The target was a UPF0033 domain-containing protein from Syntrophobacteraceae: MQADKKLDLCGVLAPYCLLMCKSELAYMEPEAILEVHLRDPQTIEDLLTILDRSGETVLAQLQGEDHTCLWILKGKSKRPHAAASPGM

The starting binder was a nanobody, numbered sequentially along its chain: QVQLVESGGGLVQAGGSLRLSCAASGSPVSSYNSGWYRQAPGKQRELVATIFTTGSINYADSVKGRFTISRDNAKNTVYLQMNSLKPEDTAVYYCRHTRVVGGRLTLYWGQGTQVTVSS

The two are predicted to dock like this:
């Protein structure tokens, strides 16, 4: 299978990487796969912690030449926010 | 062709221990991102532990400090050591391997092994 979206965060400062990753996942369909490229090891550790709590799963980590690639599975549909309402 | 064989499940008293094994054939287990998942009746499958090709390890909060995932490359096997077992740990446990080649992701699942923890 291939990722449904790719997100390149290698040029992004560490505090923004988490926010951008979570934002991208929030708008993806359930069970879609996000491929993320990033350099900061602390961000990877933080993502593993945060994603487990939200029901997303990191399916793979691969170390590339100068960065890490993650494949993240969006959790099953449980709409916890207003995205399920026509007020958005 | 990758085949995953789980073993080590069974019935155990609360507070006891079990070691689950996930033996792989074909490619070396070091080339996979490997994980243990569990599913209790009527519940969604949940992550228990993952060991990545990078050597990084992640645990679900509910098992931290009690469960240990490991990899033995010589035996081509991934283990889940489960200590201090609770009735809430009762589930079918599944092994998963994930491989990425040329940007393509392939998942391999085992058939599952039952773990039952009695009080």
């Amino acid at each position: 299978m291939q990722a449904d979206k790719k997100l390149d965060l290698c040029g992004v400062l560490a505090p923004y990487c988490l926010l951008m990753c979570k934002s991208e996942l929030a708008y993806m369909e359930p069970e879609a796969i996000l491929e993320v490229h990033l350099r900061d090891p602390q961000t990877i550790e933080d993502l593993l912690t945060i994603l487990d709590r939200s029901g997303e799963t990191v399916l793979a980590q691969l170390q590339g030449e100068d960065h890490t690639c993650l494949w993240i599975l969006k959790g099953k549909s449980k709409r916890p926010h207003a995205a399920a309402s026509p007020g958005m | 062709q990758v085949q995953l064989v789980e073993s080590g499940g069974g019935l155990v008293q609360a507070g006891g221990s079990l070691r689950l094994s996930c033996a792989a054939s074909g490619s070396p287990v070091s080339s996979y991102n490997s994980g243990w998942y569990r599913q209790a009746p009527g519940k969604q499958r949940e992550l228990v532990a993952t060991i990545f090709t990078t050597g990084s390890i992640n645990y679900a909060d509910s098992v931290k400090g009690r469960f240990t995932i490991s990899r033995d490359n010589a035996k081509n096997t991934v283990y889940l050591q489960m200590n201090s077992l609770k009735p809430e740990d009762t589930a079918v446990y599944y092994c998963r391997h994930t491989r990425v080649v040329g940007g393509r992701l392939t998942l391999y699942w085992g058939q599952g092994t039952q773990v039952t923890v009695s009080s």

Every structure and binding outcome here came from prediction, and none was measured.

The first trial made the swaps V100->F + R104->T in the binder's CDR3, where V100 rested against target L62 and W71, and R104 against target Q2. The variant was predicted to bind far less strongly than the starting design, which remained the reference, the best design so far. No reliable pose emerged. A phenyl ring may have been too large for the valine's site, although the swaps were not separated here.

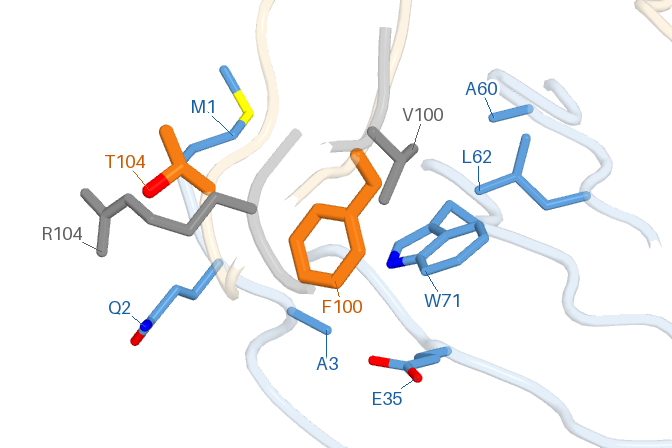
V100->F + R104->T on the earlier pose near target Q2, L62 and W71, with old side chains gray, new ones orange and target residues blue. Only one of the repeated predictions is pictured each time, with dashes for its possible hydrogen bonds; only those that persist from model to model count as bonds in the text.

Trial 2 combined T98->L + V100->N. Binder T98 lay against target L59 and hydrogen-bonded to its backbone, while V100 covered target L62 and W71. With both swaps in place, predicted binding was far weaker, and the binder could not be placed with confidence. Leucine may have crowded the target backbone, or a polar amide may have suited the hydrophobic patch poorly.

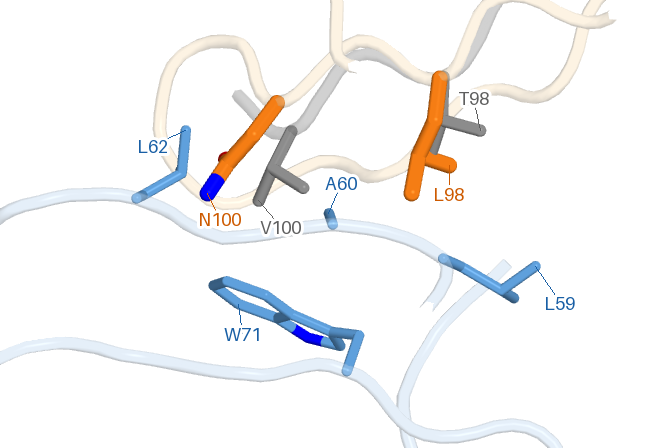
T98->L + V100->N on the earlier pose, with target L59, A60, L62 and W71.

Trial 3 made the single swap L107->M, at a CDR3 residue touching target M1 and L59. It boosted predicted affinity, and the variant became the reference. Methionine kept the same partners, though binder T98 lost its packing against target L59. The flexible chain perhaps fitted more easily, but the contacts did not explain the gain.

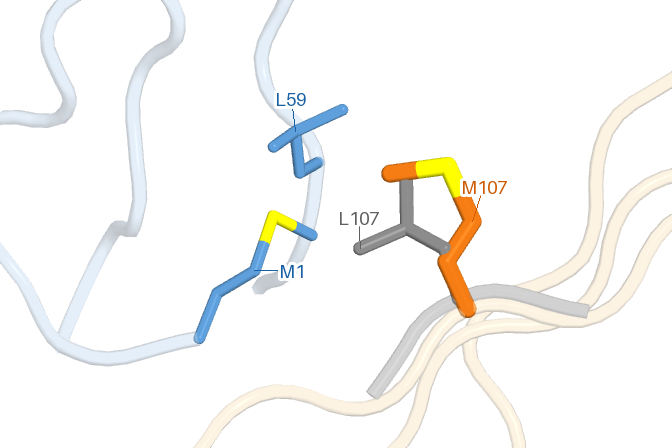
L107->M beside target M1 and L59.

In trial 4, L105->I altered a CDR3 leucine that leaned on target L59 and W71 and formed a backbone-to-backbone hydrogen bond with target M1. The computed outcome was strongly negative for binding, with no dependable pose. Since these side chains are isomers, shape was the likely cause: isoleucine branches closer to the backbone and could have disturbed both packing and hydrogen bonding.

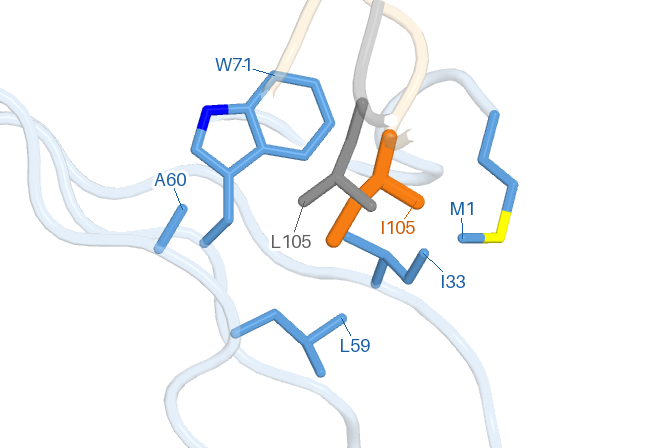
L105->I on the earlier pose, near target M1, L59 and W71.

Trial 5 moved to CDR2 with T54->R + N58->L. T54 hydrogen-bonded to target Q61 and lay along Q61, L62 and Q63, while N58 touched target L48. In the model, the variant seemed to bind much less strongly than the reference, and its placement was uncertain. Arginine probably could not reproduce the close fit of threonine, though the leucine may also have contributed.

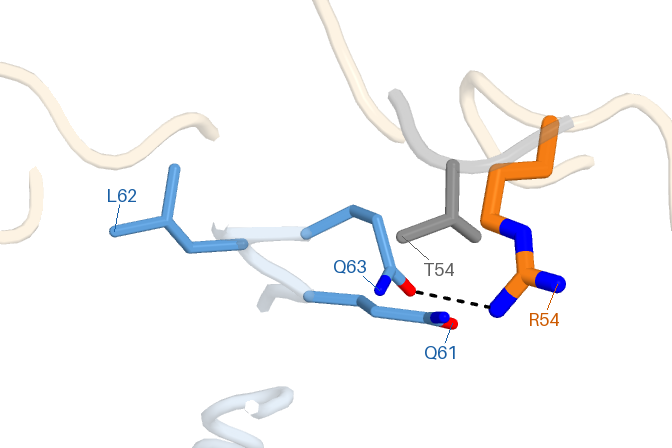
T54->R beside target Q61, L62 and Q63.

Trial 6 paired T98->F + G103->A in CDR3. T98 bonded to the backbone of target L59, and G103 only grazed target M1, Q2 and W71. With these swaps in place, modelled binding was far weaker, and no convincing complex formed. There may have been no room for a ring at 98, or the loop may have needed the backbone freedom of glycine.

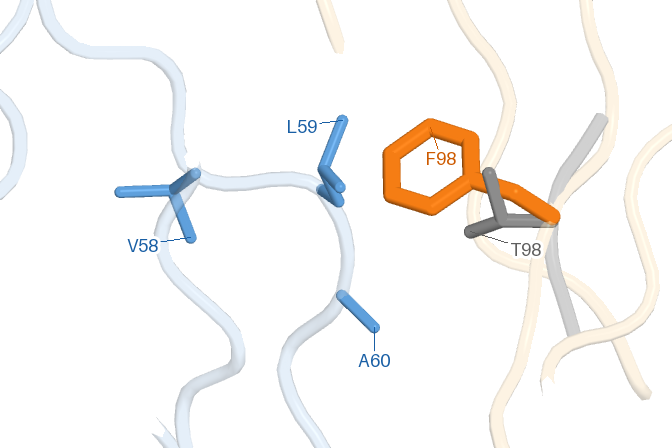
T98->F on the earlier pose, with target V58, L59 and A60.

Trial 7 introduced S56->R + R104->E. S56, in CDR2, brushed target L48 and Q61, and R104 rested on target Q2. The pair severely compromised predicted affinity. R56 formed a salt bridge with target E45 and packed against L48, and E104 lay against target M1, but binder F52 lost its contact with target L48. The new bridge apparently did not repay the rearrangement or the charge reversal at 104.

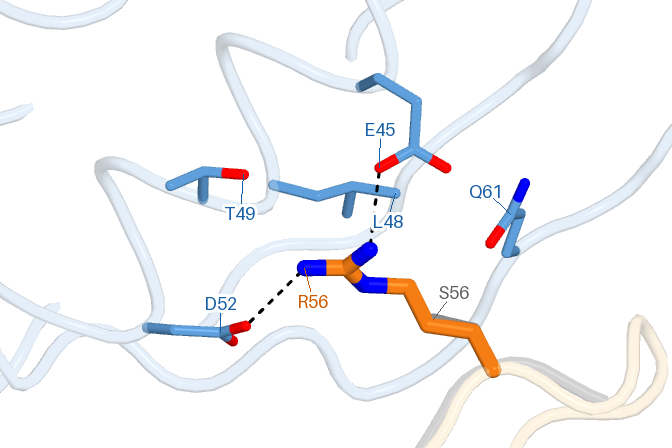
S56->R near target E45, L48 and Q61, with the old binder laid onto the new pose.

Trial 8 tested N33->S + F52->I. N33, in CDR1, touched target A60 and hydrogen-bonded to the backbone of Q61; F52, in CDR2, spread across target L48, V58, A60 and Q61. Against the reference, the computed result was heavily negative, and no pose could be trusted. Serine may have been too short for the bond, and isoleucine too small to replace the ring.

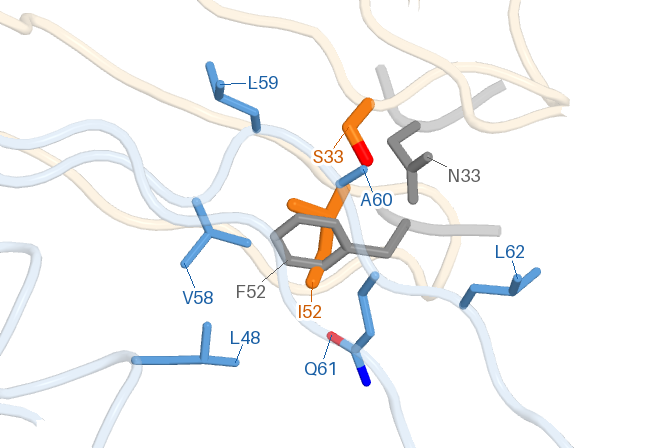
N33->S + F52->I with target L48, V58, A60 and Q61.

Trial 9 took R104->T alone, replacing the arginine that lay on target Q2. This variant was expected to bind about as strongly as the reference, which was retained. Threonine made only glancing contact with target M1 and Q2. The arginine's packing therefore looked dispensable, pointing to V100->F as the likely source of the loss in the first trial.

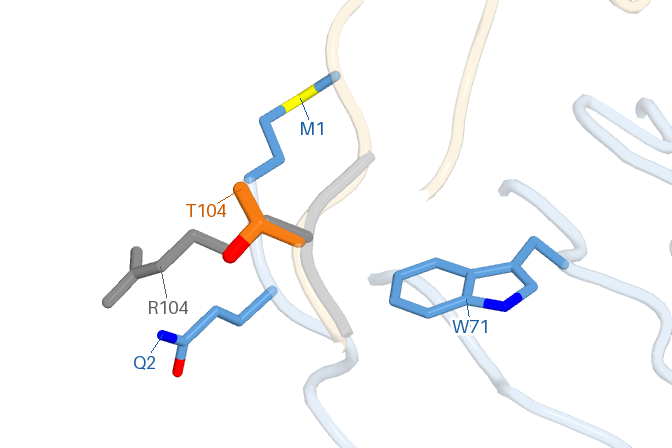
R104->T beside target M1, Q2 and W71.

Trial 10 placed leucines in CDR2 through T54->L + S56->L. T54 held its hydrogen bond to target Q61 and its packing along Q61 to Q63, while S56 skimmed target L48 and Q61. With the leucines in place, predicted binding was much weaker. L54 still touched target Q61 and Q63 but gave up the bond and the L62 contact. L56 reached target E45 and L48, and binder R104 came off target Q2. Added hydrophobic surface seemingly could not replace the fit of threonine, or bulk at 56 was itself costly.

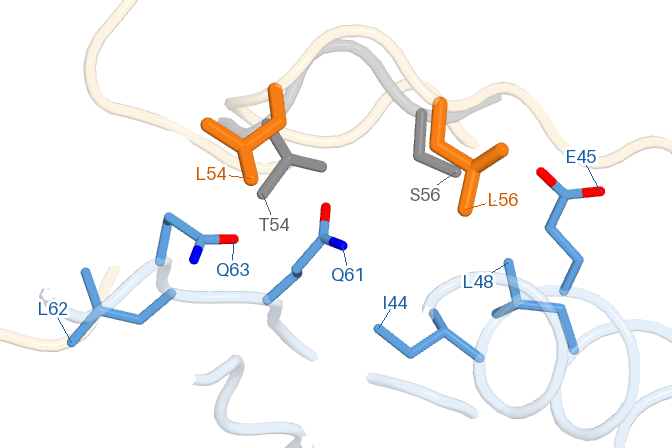
T54->L + S56->L with target E45, L48, Q61, L62 and Q63.

In trial 11, R104->V again replaced the binder's contact with target Q2. The swap compromised predicted affinity. Valine lay only loosely against target M1, Q2 and W71. Because the similarly shaped threonine had been tolerated, this peripheral position may have preferred a side chain with some polarity.

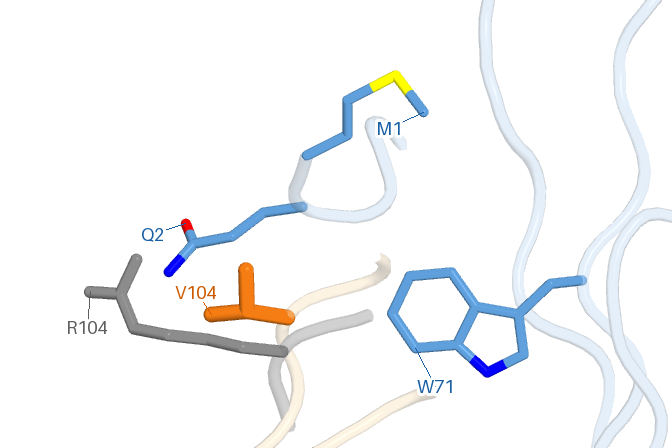
R104->V beside target M1, Q2 and W71.

Trial 12 joined N58->R + T98->V. N58 sat against target L48, and T98 hydrogen-bonded to the backbone of target L59. The computed outcome was positive for binding, and both swaps passed into the reference. R58 kept the L48 contact and formed salt bridges with E45 and D52 on the target helix. V98 lost the hydrogen bond and lightly touched target L59 and A60. Elsewhere, binder T53 gained packing on target L62, and F52 left target L48. Arginine plausibly suited a leucine flanked by acids, offering an aliphatic stem and a positive tip, but neither swap was tested alone.

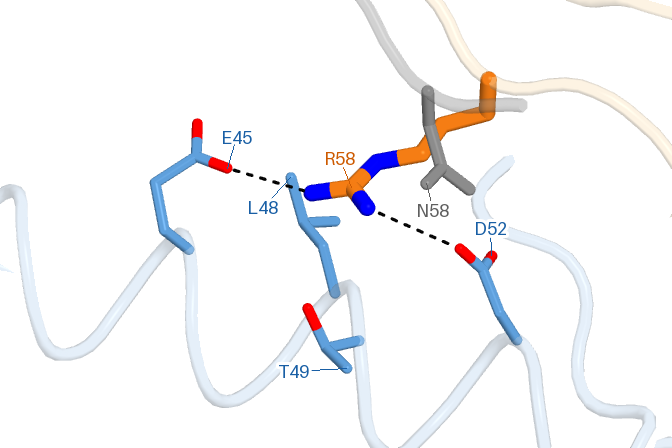
N58->R with target E45, L48, T49 and D52.

Trial 13 made S56->T + V100->W. S56 was at the fringe of target L48 and Q61, and V100 nestled against target L62 and W71. The predictions suggested far weaker binding than for the reference and gave no settled pose. As with phenylalanine earlier, a large ring at 100 probably overfilled the site, although an effect of T56 could not be excluded.

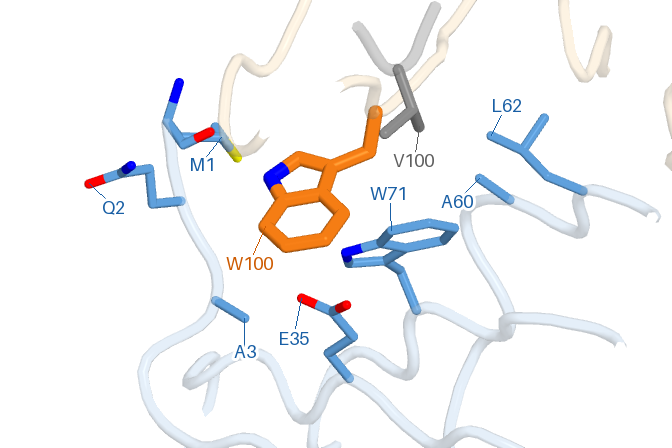
V100->W on the earlier pose, near target A60, L62 and W71.

Trial 14 combined T53->V + M107->L. T53, in CDR2, hydrogen-bonded to the backbone of target Q61 and touched L62, while M107 lay on target M1 and L59. With this pair in place, predicted binding was stronger, and the variant became the reference. V53 kept the L62 contact without the bond, and the restored L107 touched only target M1. A methyl group in place of a hydroxyl may have suited the neighbouring leucine, but the contacts showed only losses and left the gain unexplained.

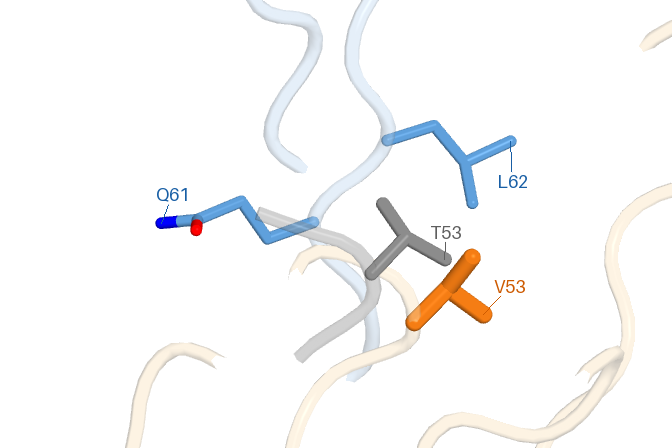
T53->V beside target Q61 and L62.

Trial 15 tested S56->W + R96->Y. S56 scarcely reached target Q61, and R96, in CDR3, grazed target T57 and L59. The swaps sharply reduced modelled affinity. W56 packed against target E45 and Q61, and Y96 made faint contact with target L59. The binder shifted, bringing its L47 onto target T57 and taking L105 off target L59. The added rings may have levered it out of a better position.

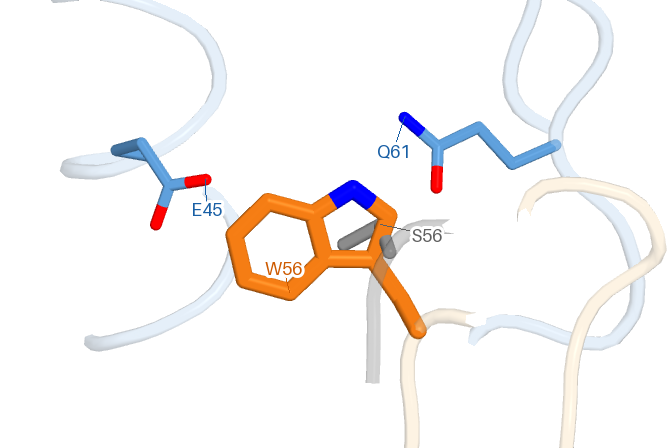
S56->W beside target E45 and Q61.

Trial 16 made G103->S + L107->T. G103 hovered near target M1 and Q2, and L107 rested on M1. Computed against the reference, the outcome was strongly negative. S103 gained a hydrogen bond to target Q2, but T107 held no lasting contact and the pose moved. A peripheral bond was probably poor compensation for lost hydrophobic packing or loop flexibility.

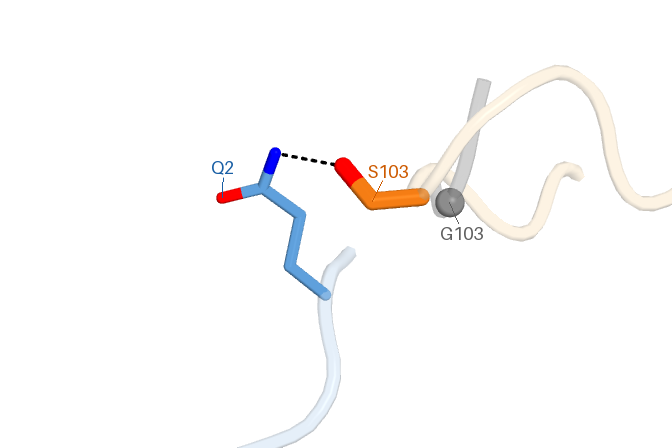
G103->S beside target Q2.

Trial 17 paired N33->E + L105->S. N33 touched target A60 and bonded to the backbone of Q61; L105 lay on target L59 and W71 and paired its backbone with that of M1. The variant seemed, by prediction, to bind far less strongly, and no credible pose was found. Glutamate may have put a charge against the target backbone, while serine would have removed most of the leucine's packing surface.

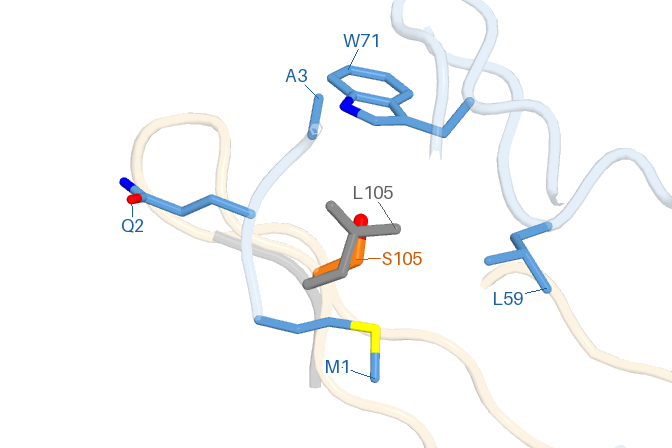
L105->S on the earlier pose, near target M1, L59 and W71.

The best design overall came from trial 14. It differed from the start by T53->V + N58->R + T98->V, had a confidently modelled interface, and was predicted to bind far more strongly than the starting nanobody.

Its sequence was: QVQLVESGGGLVQAGGSLRLSCAASGSPVSSYNSGWYRQAPGKQRELVATIFVTGSIRYADSVKGRFTISRDNAKNTVYLQMNSLKPEDTAVYYCRHVRVVGGRLTLYWGQGTQVTVSS

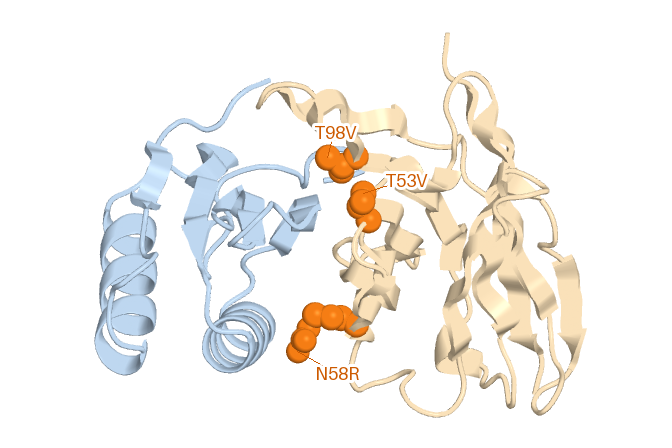
The whole final complex, with the target pale blue, the binder pale orange and the side chains that differ from the start as orange spheres.

The predictions favored a binder that covered the target's strand residues L59, L62 and W71 with modest aliphatic side chains: valines at binder positions 53, 98 and 100, and leucine at 105, whose backbone also bonded to target M1. Leucine or methionine at 107 covered M1, and the ring of binder F52 lay over target V58, A60 and Q61. Small neutral polar residues, binder N33 and T54, supplied hydrogen bonds to target Q61, while arginine at 58 matched the target's acidic E45 and D52. Position 104 accepted arginine or threonine better than valine.

The predictions disfavored isoleucine at 105 and went against variants with aromatic rings at 98 or 100, larger residues at 54 or 56, polar residues at 100, 105 or 107, or replacements for binder N33, F52 or G103. Most of these warnings came from paired swaps and so remained tentative for any one position. New contacts were often accompanied by weaker predicted binding, and the favored design kept side-chain size unchanged along the target's strands, reaching farther only toward the acidic helix.